The target is the molybdopterin synthase sulfur carrier subunit from Thermoprotei.

Target sequence: MKITILFFATLRDKFGKEKTVKLNRNSTRLIEVISKVDGLKEEIVEGGSIKKMYKILVNGINVEFLDKLDTLVRDGDEICIFPPAGGG

Starting nanobody, numbered sequentially along the chain: EVQLVESGGGLVEAGGSLRLSCVASGLTSSLLFIAWFRQVPGQEREFVSHILLLGRKAYYADSVKGRFTISRDNAKNAMYLQMNELKPDDTAVYYCAASTSLDVYPRRPSFADFWGQGTQVTVSS

Modelled complex:
Amino acid sequence: MKITILFFATLRDKFGKEKTVKLNRNSTRLIEVISKVDGLKEEIVEGGSIKKMYKILVNGINVEFLDKLDTLVRDGDEICIFPPAGGG
Amino acid sequence: EVQLVESGGGLVEAGGSLRLSCVASGLTSSLLFIAWFRQVPGQEREFVSHILLLGRKAYYADSVKGRFTISRDNAKNAMYLQMNELKPDDTAVYYCAASTSLDVYPRRPSFADFWGQGTQVTVSS
């Protein structure tokens, strides 16, 4: 499967505007996709949870309304990651 | 403050097409989500489609997928809903809705900070 991650604000400086993650699976958990991008897990995850004030949307839905880091993602899904407002 | 104005509704025969418009005015740079909902009298507003304005993809209810397409014209602050292969079951008042927050579930009417007035779509058999 192929997943697109879009980065916004200060995250673009570290990761660029987008990354593509390819996996030999039909679906996986969001945390597994995050772990495939060097440095991303450390940037946005702490103690098995999404760091405070970061927002992660899967197909336009904030994962707080889904299964958070356990949210299932599939081929062609779009992930958007926003850092804290006013944070640098 | 944001105002949303829908247009393009009307009477159409089954199998026909309509294009709805939603024009936003006011402090539109703060908008993050725009969605279409529809409502039949006596029922709750039903999700039709949504977009995250910073994203690249649009998302649709299963009942309209493949028949309805969202597009937008940023120069006009306008969003369009192209409705093809219309069915009598598509008859409803169609509402444009918008939010300034990422902390919303855009498939529920409660997501919206702003609503348009609605435009009637009637599909005759």

All structures and binding effects described here are computed, and none has been measured.

## Trial 1: position 52

What does L52->F do in the binder's CDR2?

Prediction: The mutant binds better than the starting design. L52 rests against target L57 and C80. Phenylalanine keeps these contacts and also reaches G60 and F82, so the larger ring probably covers this hydrophobic patch more fully. Binder L102 gains contact with target L57, while binder K57 loses its packing against target E78. This design becomes the parent.

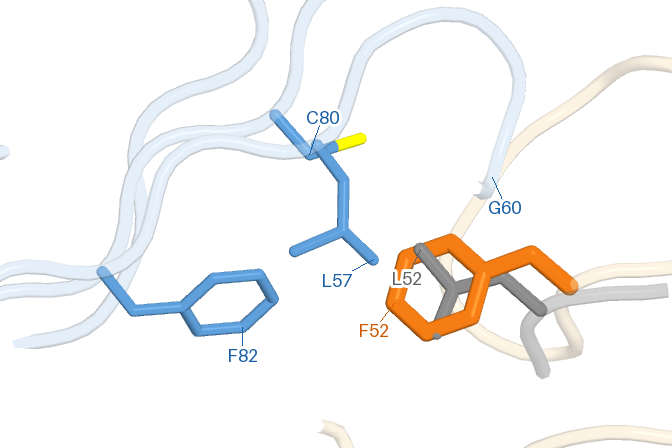
L52->F with target L57, G60, C80 and F82, showing the old side chain in gray, the new one in orange and target residues in blue. Throughout, dashed lines are the polar contacts of just the one model drawn; the description keeps to bonds found in a majority of the models.

## Trial 2: position 56

How does the parent respond to R56->P in CDR2?

Prediction: A large loss is expected. Binder R56 lies against target L6, forms a salt bridge with E18 and hydrogen-bonds to E78 through its backbone. Proline gives up all of this and merely rests against E78. It has neither a charge nor a backbone NH, and its ring may also strain the loop.

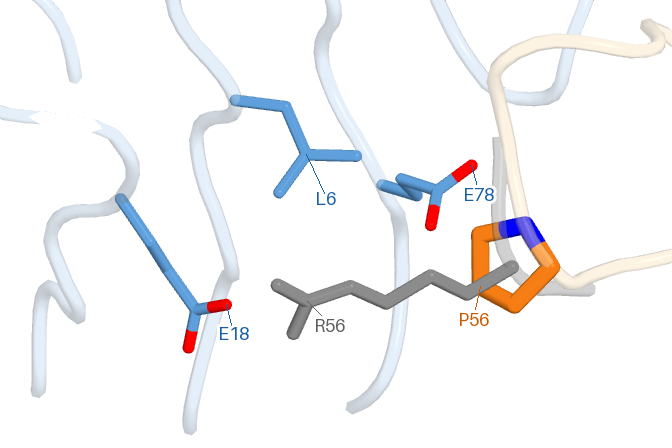
R56->P beside target L6, E18 and E78.

## Trial 3: position 56

What happens with R56->S?

Prediction: Serine is expected to reduce affinity. It keeps the backbone hydrogen bond to target E78 and adds one from its side chain, but no longer reaches L6 or E18. The new bond apparently cannot replace arginine's packing and charge pairing.

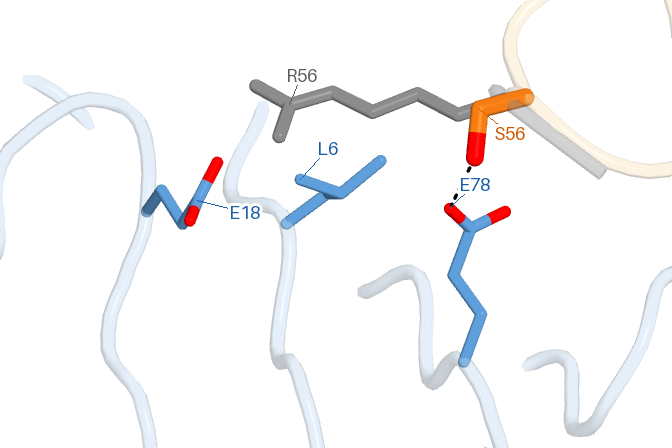
R56->S beside target L6, E18 and E78.

## Trial 4: position 54

What is the effect of L54->F in CDR2?

Prediction: Binding stays about the same. Binder L54 touches both F8 and F82 of the target, whereas phenylalanine keeps only F8. Contacts from binder F52 to target G60 and from binder L102 to target L57 also disappear. Either hydrophobic residue seems acceptable beside these aromatic rings, and the parent keeps its leucine.

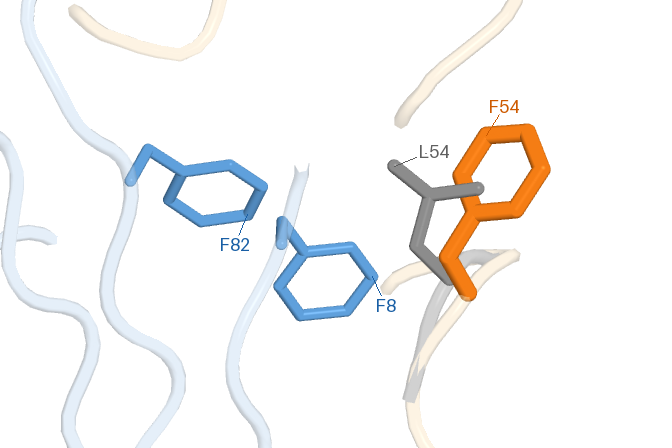
L54->F with target F8 and F82.

## Trial 5: position 52

How does the binder fare with F52->R?

Prediction: It is expected to bind far worse. Binder F52 covers target L57, G60, C80 and F82. With arginine, the complex cannot be modelled reliably, so no new contacts can be described. The cost of burying a charge against a largely nonpolar patch is a plausible cause.

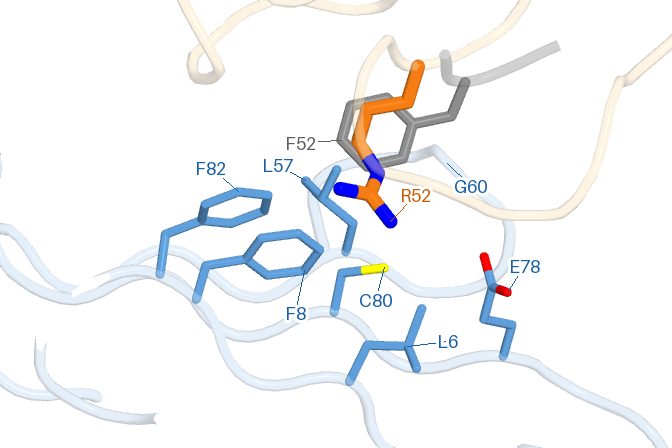
F52->R with target L6, F8, L57, G60, E78, C80 and F82.

## Trial 6: position 33

What follows from F33->H in CDR1?

Prediction: This mutation is expected to enhance affinity greatly. In the parent, F33 sits against target L57 and G60, which histidine only grazes. The new contacts arise elsewhere: binder H50 meets target G60, and binder R107 hydrogen-bonds to the backbone of target N59. The smaller, more polar ring may let these residues settle around the target's loop. H33 joins F52 in the new parent.

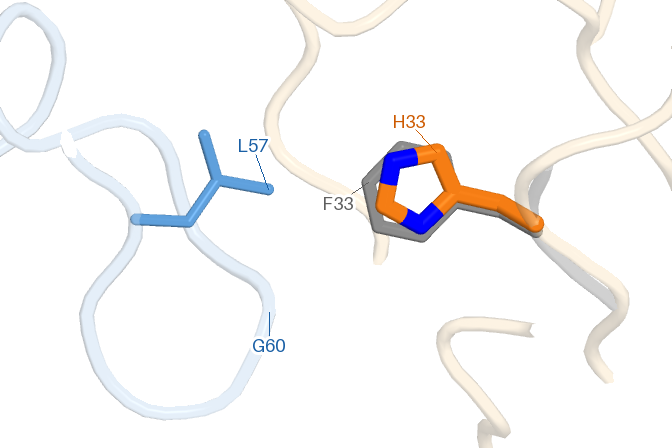
F33->H next to target L57 and G60.

## Trial 7: position 55

What does G55->I change in CDR2?

Prediction: Binding is expected to weaken sharply. Binder G55 only skims target L6 and E78. Isoleucine contacts N59 and E78, and binder K57 gains a salt bridge with target D77. However, binder H50, F52 and R56 lose their contacts with target G60, F82 and L6, respectively. The branched side chain seems to displace its neighbours.

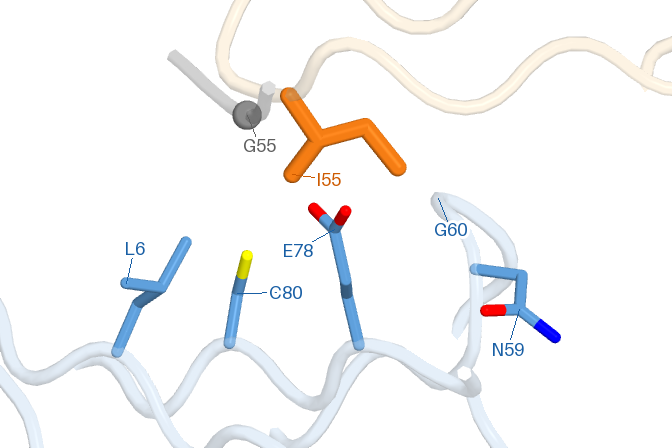
G55->I among target L6, N59, G60, E78 and C80.

## Trial 8: position 50

What comes of H50->L in CDR2?

Prediction: The computed result is a large loss. Binder H50 lies against target G60, but leucine finds no lasting contact. Binder R107 also loses its hydrogen bond to the target's N59 backbone and its contact with I61. New hydrogen bonds from binder H33 to the target's G60 backbone and from binder Y59 to target N59 do not compensate. Histidine's flat, polar ring may fit this loop better than a branched hydrocarbon does.

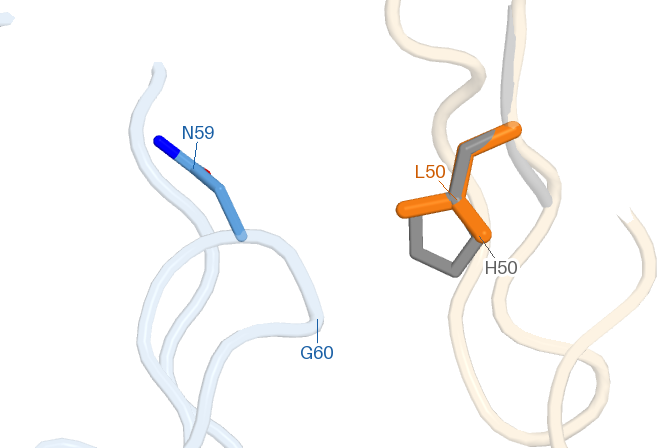
H50->L near target N59 and G60.

## Trial 9: position 55

Where does G55->D leave the binder?

Prediction: It is expected to bind much worse than the parent. Aspartate puts a negative charge close to target E78, which glycine only brushes. Binder R56 loses target L6, and in CDR3, L102 loses its backbone hydrogen bond to target N62 and P106 leaves target I61. Repulsion may contribute, but neutral isoleucine also fares badly, suggesting a more general need for glycine.

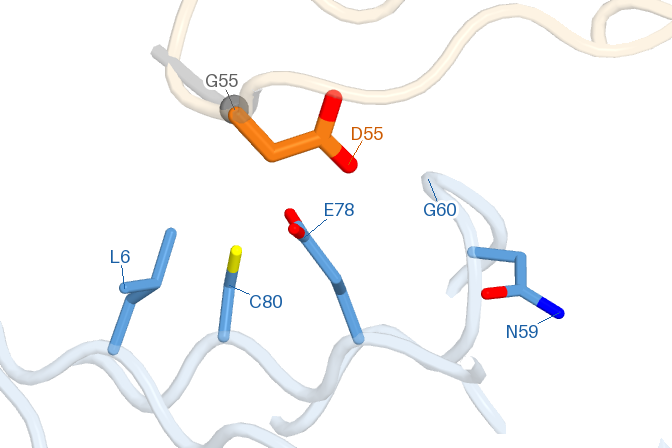
G55->D among target L6, N59, G60, E78 and C80.

## Trial 10: position 105

What is the result of Y105->G in CDR3?

Prediction: No appreciable change in affinity is expected. Binder Y105 leans on target I61 and F65, which glycine hardly reaches. Binder D103 and P106 also lose packing against target K55 and I61, respectively. In exchange, binder V104 forms a backbone-to-backbone hydrogen bond with target N62, which may offset these losses. The ring appears dispensable, but the parent is unchanged.

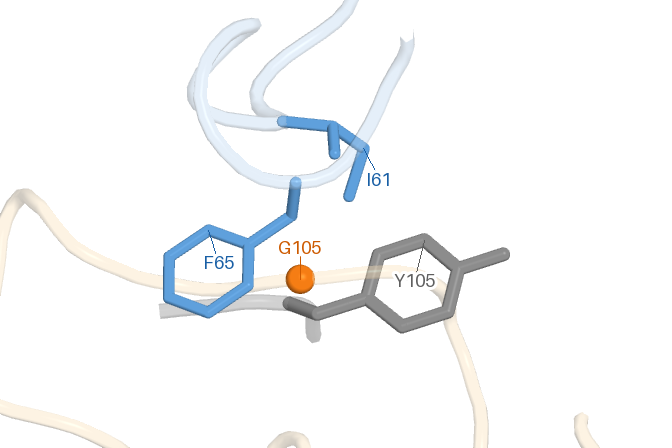
Y105->G with target I61 and F65.

## Trial 11: position 52

With H33 in place, what does the reversion F52->L do?

Prediction: It is expected to weaken binding. Leucine still touches target L57, G60 and C80 but falls short of F82, and binder R107 loses its hydrogen bond to the target's N59 backbone. As in trial 1, phenylalanine is favored, plausibly because it extends to the target's aromatic ring.

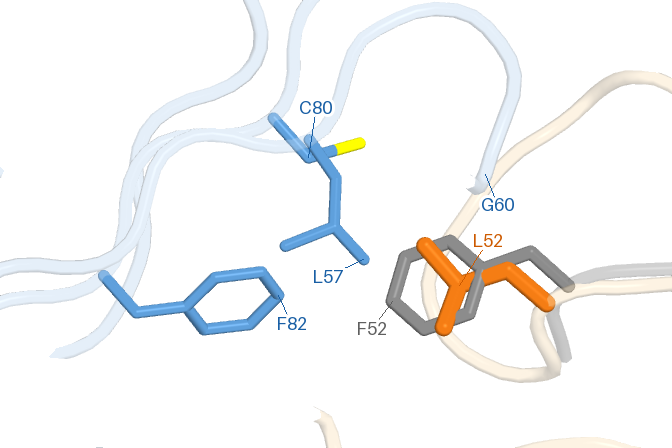
F52->L with target L57, G60, C80 and F82.

## Trial 12: position 55

How does G55->N compare with the parent?

Prediction: Affinity is expected to fall steeply. Asparagine reaches target C80, beyond glycine's light contact with L6 and E78, and binder Y59 gains a hydrogen bond to target N59. Yet binder R56 loses both target L6 and the E18 salt bridge, and binder H50 leaves target G60. Even a modest, uncharged side chain appears to disturb CDR2.

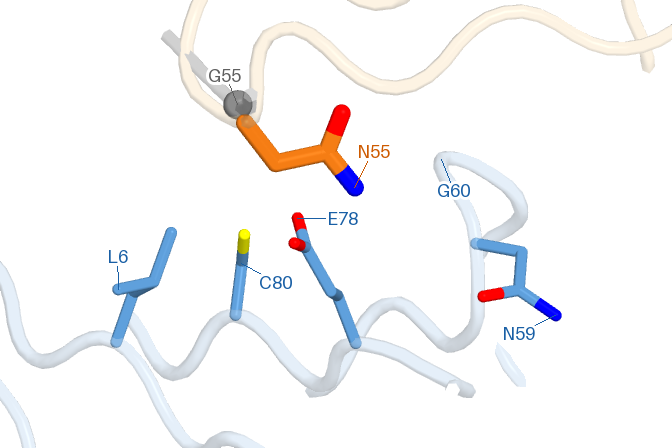
G55->N among target L6, N59, G60, E78 and C80.

## Trial 13: position 55

What effect does G55->R have?

Prediction: Here the model gives a large loss. Unlike glycine, arginine lies firmly against target L6 and C80 and forms a salt bridge with E78. Meanwhile, binder F52 loses target C80 and F82, and binder L54 loses target F8. Hydrophobic, acidic, neutral polar and basic replacements all fare badly, so the loop probably needs glycine's small size or its backbone freedom.

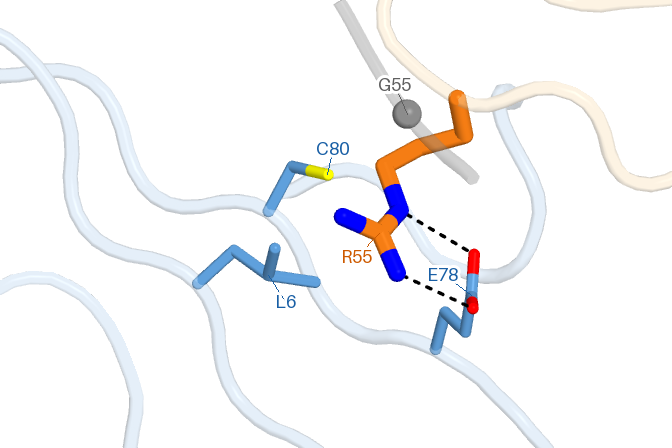
G55->R with target L6, E78 and C80.

## Trial 14: position 56

What does R56->S do now that the parent carries H33?

Prediction: The mutant is again expected to bind worse. Serine hydrogen-bonds to target E78 through backbone and side chain but gives up L6 and E18. This time CDR3 also loosens: binder L102 and R107 lose their hydrogen bonds to target N62 and N59, respectively, and P106 loses target I61. Arginine's reach and charge seem to matter in both parents.

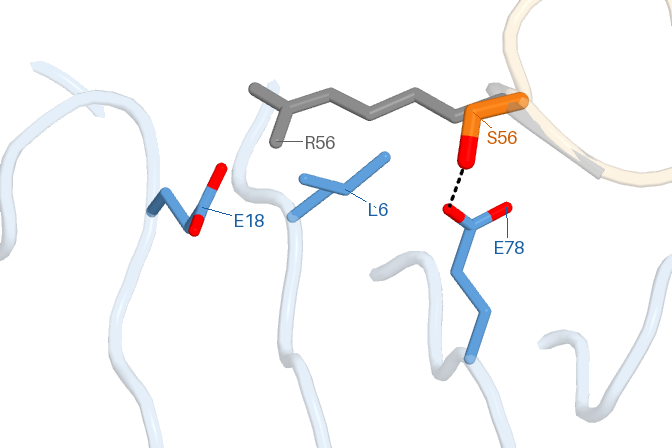
R56->S in the H33 parent, beside target L6, E18 and E78.

## Trial 15: position 56

What about R56->D?

Prediction: Aspartate is expected to reduce affinity severely. Of arginine's interactions, only the backbone hydrogen bond to target E78 survives. Binder L102 and R107 lose their hydrogen bonds to target N62 and N59, although binder Y59 gains one to N59. A negative charge in a region containing target E18 and E78 may explain why aspartate does worse than serine.

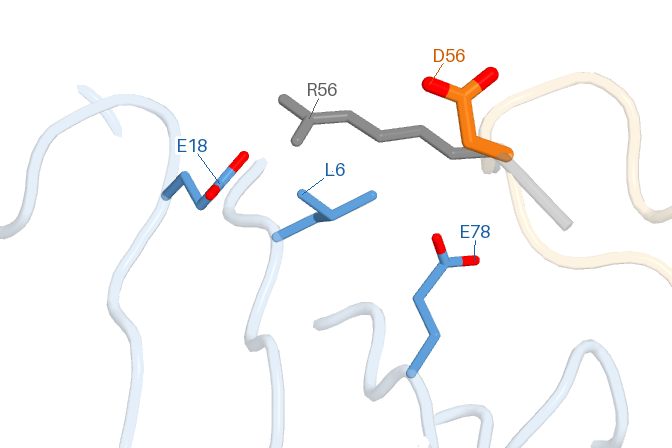
R56->D beside target L6, E18 and E78.

## Trial 16: position 104

How does V104->I in CDR3 affect binding?

Prediction: It is expected to weaken binding greatly. Binder V104 is only in glancing contact with target I61, N62 and F65, and isoleucine just skims the latter two. Binder R107 loses its hydrogen bond to the target's N59 backbone. The extra carbon may shift CDR3, but the contacts do not explain so large an effect.

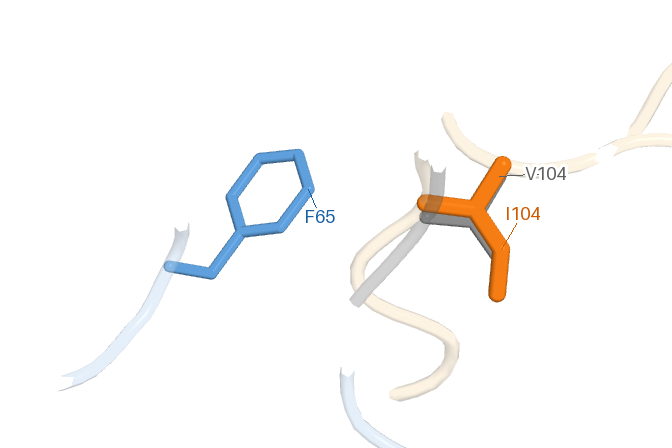
V104->I near target F65.

## Trial 17: position 105

What happens with Y105->N?

Prediction: The outcome is a predicted gain. Asparagine retains tyrosine's contacts with target I61 and F65. Binder V104 gains the backbone-to-backbone hydrogen bond with target N62, and binder P106 reaches target G60, although binder F52 loses that residue. Glycine allows the same hydrogen bond but sacrifices packing, so asparagine may be small enough to let the backbone approach and large enough to stay in contact. The mutation is kept.

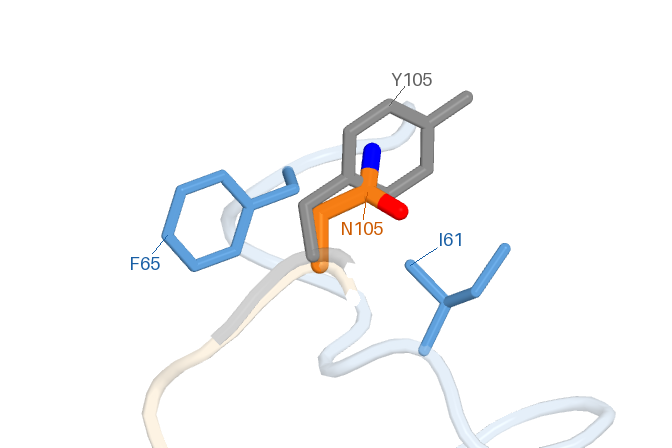
Y105->N with target I61 and F65.

## The resulting design

The best design carries F33->H/L52->F/Y105->N. It is predicted to bind far better than the starting nanobody, and its interface is modelled with confidence.

Final sequence: EVQLVESGGGLVEAGGSLRLSCVASGLTSSLLHIAWFRQVPGQEREFVSHIFLLGRKAYYADSVKGRFTISRDNAKNAMYLQMNELKPDDTAVYYCAASTSLDVNPRRPSFADFWGQGTQVTVSS

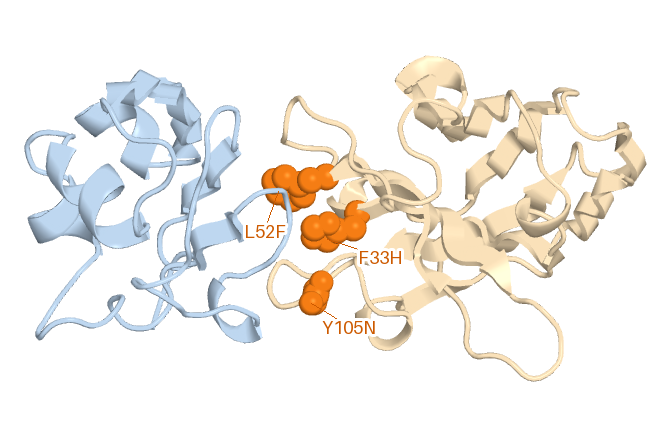
The final complex, with the target in pale blue, the binder in pale orange and side chains that differ from the start as orange spheres.

## What this target wants from a binder

The predictions favor hydrophobic cover for the target's strand residues F8, L57, C80 and F82, supplied by binder F52, L54 and L102. Phenylalanine is the best residue tried at 52, while leucine and phenylalanine perform similarly at 54. Beside this patch, a long, positive side chain is favored at 56, where arginine spans target L6 and E18 and bonds to E78 through its backbone.

Along the target's loop from N59 to N62, the predictions favor close fit and hydrogen bonding over bulk. That means histidine at binder positions 33 and 50, valine at 104 and asparagine at 105, with L102, D103, V104 and R107 supplying hydrogen bonds. The D103 salt bridge to target K55 and the contacts of binder K57, Y59 and P106 complete the modelled interface, though these binder positions are untested.

The changes to avoid, according to the predictions, are replacing G55, putting arginine at 52, shortening R56 (especially to proline or aspartate), and introducing leucine at 50 or isoleucine at 104. As position 55 shows, a mutation can add contacts of its own and still weaken predicted binding, apparently by unsettling those of its neighbours.